Shaping a Nanobody Against a Manganese Transport Regulator

The target is a manganese transport regulator from Armatimonadota: MTNRFQRTRDDHSRERAEDYVELIDSLTHDKGEARAVDMADRLGISHVSVSRTLQRLKRDGYVTMEPYRSIFLTDKGKALAGAARERHDLVLRFLLALGVPAEVADTDAEGIEHHVSDETLAAMRKFLKPTP

The starting binder is a nanobody (VHH): QVKLQESGGGLVQPGGSLRLSCASSVPLSNLIFMGWYRQAPGKQRELVAGINGGYRTIYADSVKGRFTISRDDAKNTVFLQMNSLTTEDTAVYYCNAAFVVRSRGRSYWGQGTQVTVSS

The site is a mostly helical surface where the target's hydrophobic Leu92, Leu96 and Ala97 lie among His88, Asp89, Arg93 and Asp106, with Phe127 nearby, close to the chain's end. The nanobody meets it with all three binding loops, CDR1, CDR2 and CDR3. Numbering runs sequentially along each chain, not by an antibody scheme. Every structure and outcome here is a prediction model's presumably reasonable guess, not a measurement.

1. What happens if we change the binder's tyrosine 55 to phenylalanine in CDR2? The modelled interface deteriorates, so the starting design remains the baseline, our best so far. The substitution removes only a hydroxyl, yet the nanobody can no longer be placed with confidence. Tyr55 has no steady target contact, so contacts do not explain this.

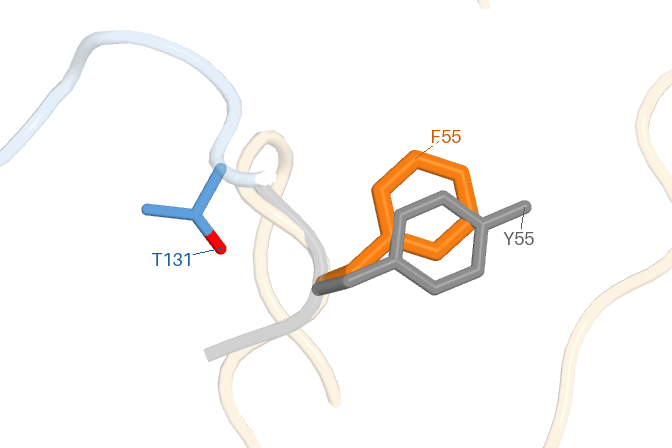
Tyrosine 55 to phenylalanine beside target Thr131, with the old side chain gray, the new one orange and the target blue. The close-ups each come from a single predicted structure, whose polar contacts are dashed; the description keeps to bonds found in a majority of the models.

2. What about arginine 56 to tyrosine in CDR2, with arginine 106 to asparagine in CDR3? The modelled interface deteriorates sharply, leaving the binding position uncertain. Binder Arg56 rests against target Phe127 and hydrogen-bonds to its backbone, while binder Arg106 only grazes target Ala102. Arg56 seems the greater loss, though the pair cannot establish that.

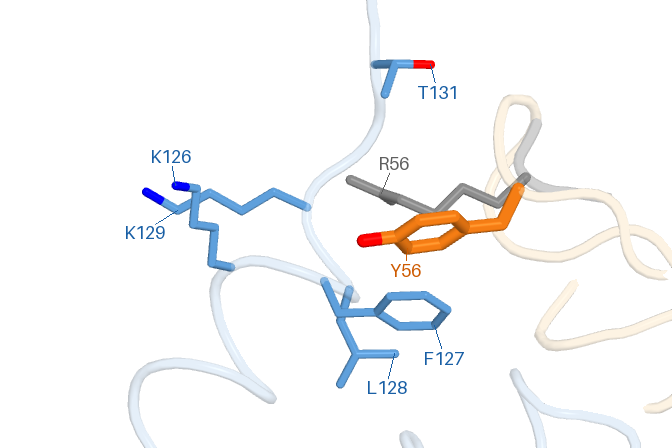
Arginine 56 to tyrosine, overlaid on the earlier pose near target Lys126, Phe127 and Thr131.

3. Suppose we change phenylalanine 33 to asparagine in CDR1 and arginine 56 to glutamate? A large deterioration follows, with no dependable model of the complex. The binder gives up a ring lying against target Ala97 and Gly99, and its hydrogen-bond donor to target Phe127 becomes an acid. Either could be costly.

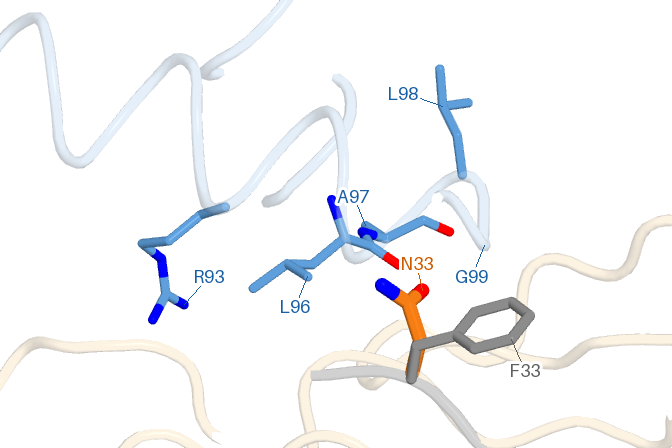
Phenylalanine 33 to asparagine, overlaid on the earlier pose near target Ala97 and Gly99.

4. How does CDR2 take asparagine 52 to methionine plus tyrosine 55 to glutamine? The modelled interface deteriorates greatly, and its geometry is unresolved. Binder Asn52 sits against target Ala97 and hydrogen-bonds to its backbone, a bond methionine's side chain cannot supply. Losing the binder's Tyr55 may contribute too, as round 1 suggests.

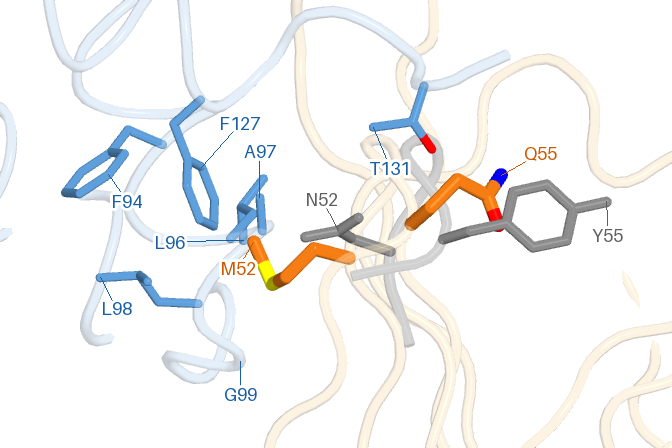
Asparagine 52 to methionine and tyrosine 55 to glutamine, overlaid on the earlier pose near target Ala97, Phe127 and Thr131.

5. In CDR3, what comes of glycine 105 to alanine with serine 107 to arginine? The modelled interface deteriorates severely. In the baseline, binder Gly105 hydrogen-bonds through its backbone to target Asp106, and binder Ser107 brushes target Ala102. Both positions gain bulk, but with no reliable placement we cannot blame either alone.

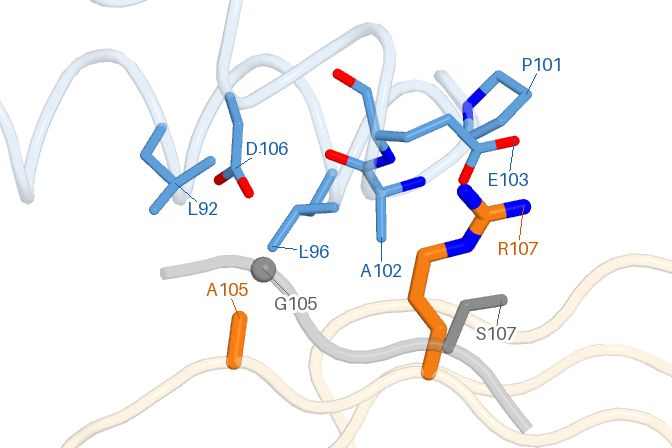
Glycine 105 to alanine and serine 107 to arginine, overlaid on the earlier pose near target Leu92, Ala102 and Asp106.

6. What do phenylalanine 99 to methionine and serine 103 to isoleucine do in CDR3? The modelled interface improves, and both enter the baseline. Binder Met99, like the ring it replaces, only skims target Leu96. Binder Ile103 keeps the backbone hydrogen bond to target His88 and trades serine's bond to target Asp89 for packing against target Arg85. Elsewhere, binder Val100 meets target Arg93 and binder Arg104 forms a salt bridge with target Asp106, while binder Phe33 leaves target Ala97. The loop appears to resettle, though this round cannot say which substitution is responsible.

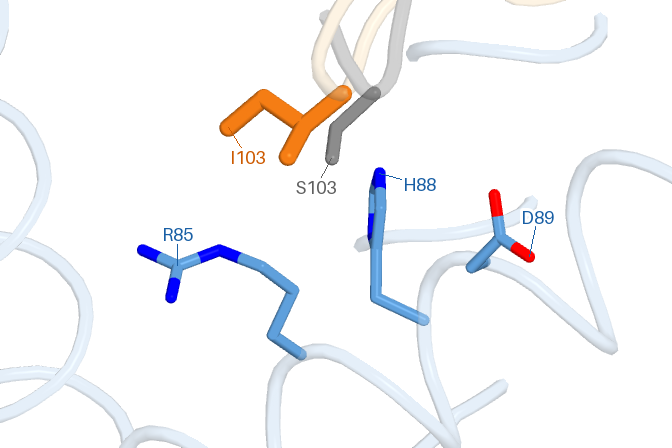
Serine 103 to isoleucine beside target Arg85, His88 and Asp89.

7. What if we now change phenylalanine 33 to tryptophan and methionine 99 to phenylalanine? The modelled interface deteriorates steeply, and no trustworthy arrangement emerges. Binder Phe33 lies against target Gly99, where a larger ring might not fit. However, the binder also loses its flexible methionine near target Leu96, so tryptophan's own effect is unknown.

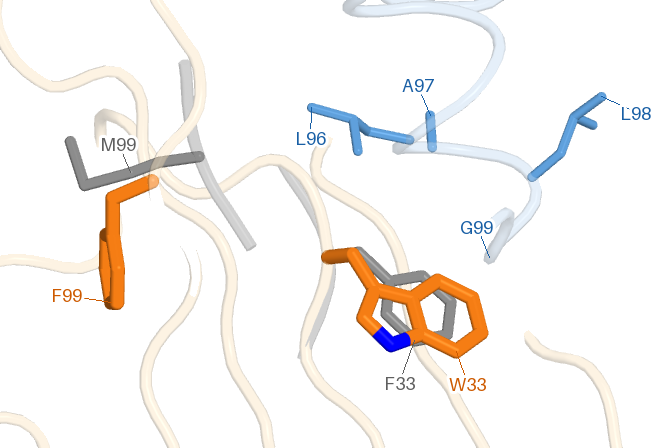
Phenylalanine 33 to tryptophan and methionine 99 to phenylalanine, overlaid on the earlier pose near target Leu96, Ala97 and Gly99.

8. How does the binder fare with arginine 106 to leucine? The modelled interface deteriorates. Either side chain makes only glancing contact with target Ala102. Binder Tyr37 gains a hydrogen bond to the backbone of target Gly99, but binder Arg104 loses its salt bridge to target Asp106, suggesting an indirect cost.

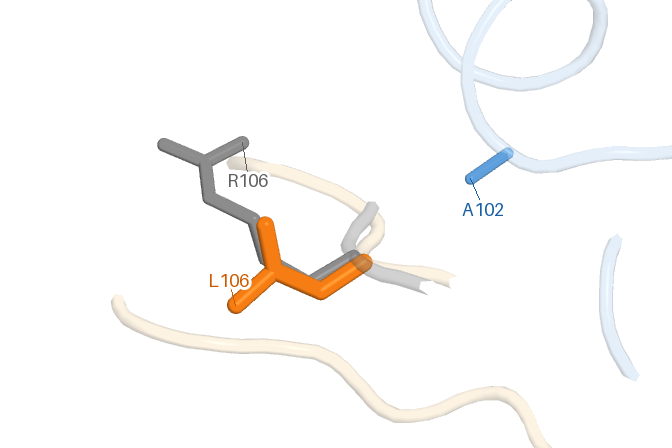
Arginine 106 to leucine beside target Ala102.

9. What follows from glycine 54 to tyrosine in CDR2 and serine 107 to leucine in CDR3? The modelled interface deteriorates heavily, with the nanobody's position in doubt. Binder Gly54 makes a backbone hydrogen bond to target Thr131, which a bulky ring might disturb. The new leucine, at a position bordering target Ala102, could also matter.

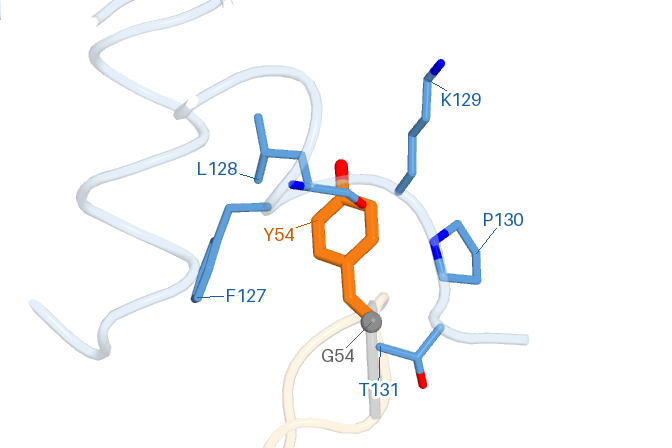
Glycine 54 to tyrosine, overlaid on the earlier pose near target Phe127, Pro130 and Thr131.

10. And glycine 54 to aspartate by itself? The deterioration in the modelled interface is again large, and no settled geometry appears. Since both replacements fare poorly, the binder may need glycine's small size or backbone freedom where it approaches target Thr131.

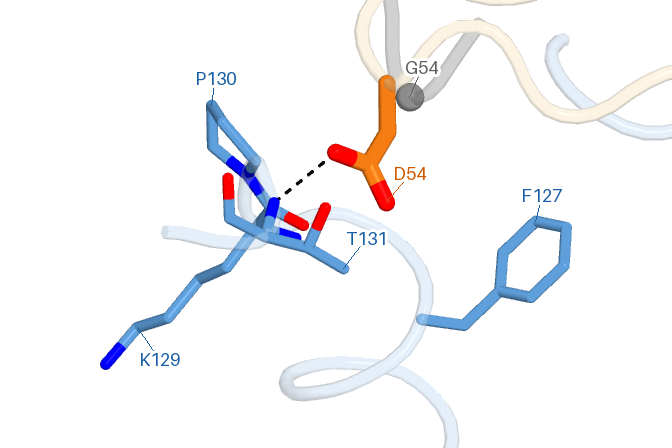
Glycine 54 to aspartate beside target Lys129, Pro130 and Thr131.

11. Where do glycine 53 to leucine in CDR2 and glycine 105 to glutamate in CDR3 take us? The modelled interface deteriorates sharply, and the new contacts cannot be trusted. Binder Gly53 scarcely reaches target Pro130, whereas binder Gly105 hydrogen-bonds to target Asp106. Glutamate there would bring two negative charges together, a plausible but unisolated cause.

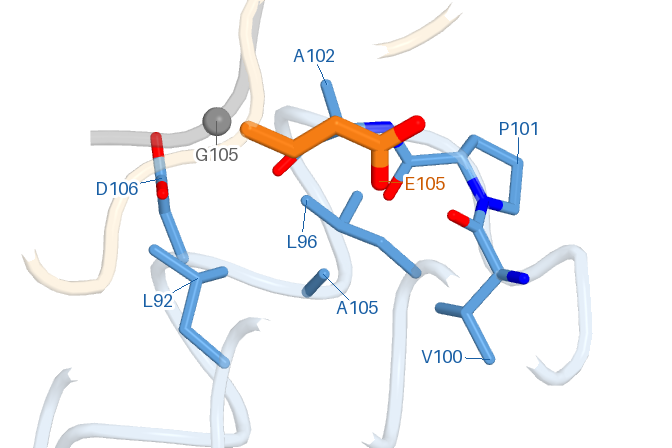
Glycine 105 to glutamate, overlaid on the earlier pose near target Leu92, Leu96 and Asp106.

12. What does methionine 99 to phenylalanine do alone? The modelled interface deteriorates greatly, with no secure placement. Binder Met99 therefore matters, at least alongside Ile103, and this substitution could account for round 7 without tryptophan. Its faint contact with target Leu96 does not explain the effect; perhaps it helps shape CDR3.

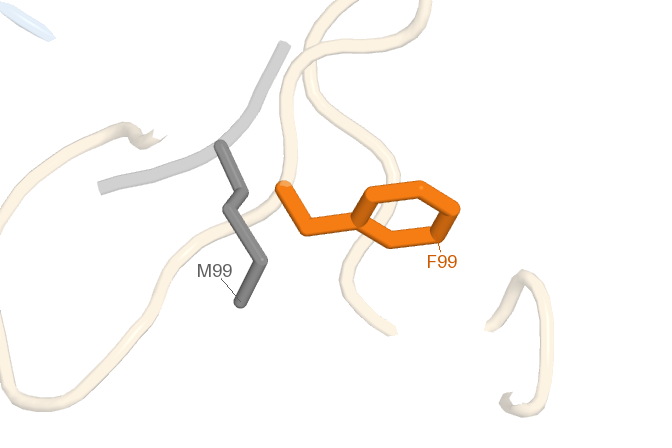
Methionine 99 to phenylalanine, overlaid on the earlier pose, with no target residue close enough to draw.

13. What should we expect from glycine 53 to isoleucine? The modelled interface improves, and Ile53 joins the baseline. It lightly touches target Leu128 as well as Pro130. Binder Tyr55 now rests against that proline, while binder Gly54 loses its bond to target Thr131. Added hydrophobic contact probably outweighs the loss. The similar leucine in round 11 may thus have been undone by the accompanying glutamate, or by its different shape.

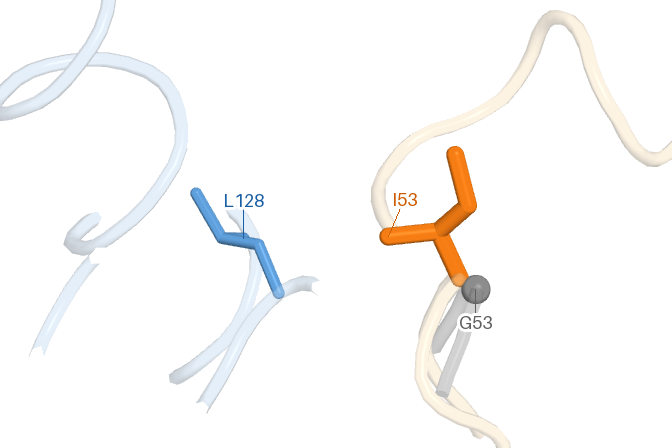
Glycine 53 to isoleucine beside target Leu128.

14. How about phenylalanine 33 to asparagine with glycine 105 to isoleucine? The modelled interface deteriorates severely, leaving no convincing arrangement. Binder Phe33 again covers target Ala97 and Gly99 in this baseline, and a small polar amide is probably a poor replacement. Isoleucine may also crowd the spot where the binder's backbone bonds to target Asp106.

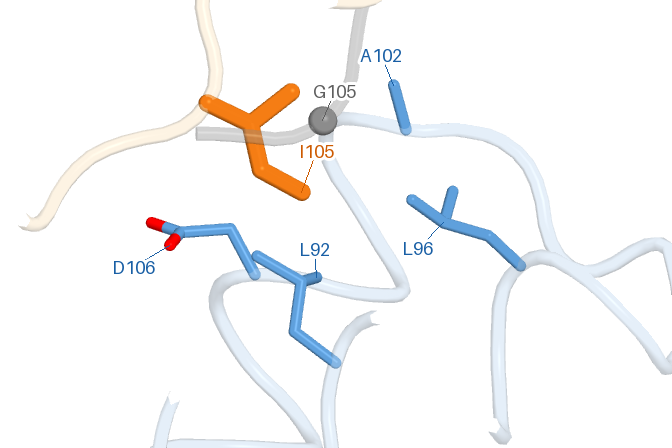
Glycine 105 to isoleucine beside target Leu92, Leu96, Ala102 and Asp106.

15. What results from isoleucine 103 to serine with glycine 105 to alanine? The modelled interface improves, and both are kept. Binder Ser103 retains the backbone bond to target His88, by now isoleucine's only contact, and recovers the bond to target Asp89. Binder Ala105 preserves the backbone bond to target Asp106 while nestling against target Leu92, Leu96 and Ala102, good company for a methyl group. Binder Ala98 also gains contact with target Leu96. Neither substitution earns sole credit, but round 5's result now seems to reflect its Arg107 or its different background.

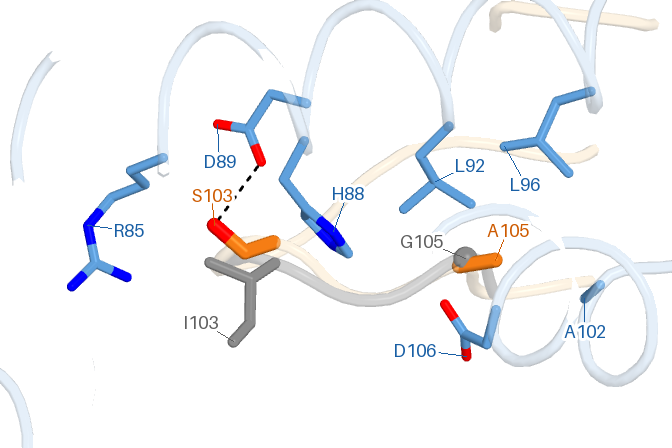
Glycine 105 to alanine and isoleucine 103 to serine beside target His88, Asp89, Leu92, Leu96 and Asp106.

The best design overall carries glycine 53 to isoleucine, phenylalanine 99 to methionine and glycine 105 to alanine: QVKLQESGGGLVQPGGSLRLSCASSVPLSNLIFMGWYRQAPGKQRELVAGINIGYRTIYADSVKGRFTISRDDAKNTVFLQMNSLTTEDTAVYYCNAAMVVRSRARSYWGQGTQVTVSS

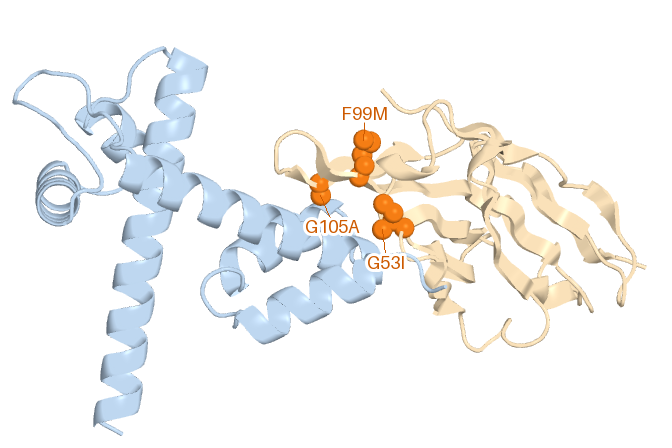
The whole final complex, with the target pale blue, the binder pale orange and side chains that differ from the start as orange spheres.

Its modelled interface is far better than the starting one, though predicted with only moderate confidence.

So what does this target want? The predictions favor hydrophobic cover for its surface from Leu92 to Gly99, supplied by binder Ile32, Phe33, Ala98, Val100 and a small Ala105. Around that, they favor hydrogen bonds: binder Asn52 to the target's Ala97 backbone, binder Arg56 to target Phe127 and Thr131, binder Ser103 to target His88 and Asp89, and the binder's backbone at 105 to target Asp106. Binder Ile53 and Tyr55 offer nonpolar faces to target Leu128 and Pro130, while binder Gly54 bonds to target Thr131 once more in the final model.

The predictions also favor keeping the binder's Met99 and Arg106 despite their sparse contacts, and avoiding aspartate at 54 and phenylalanine at 55. More tentatively, since the evidence comes from paired substitutions, they discourage replacing binder Phe33, Asn52, Arg56 or Ser107, or putting a bulky or acidic side chain at 105.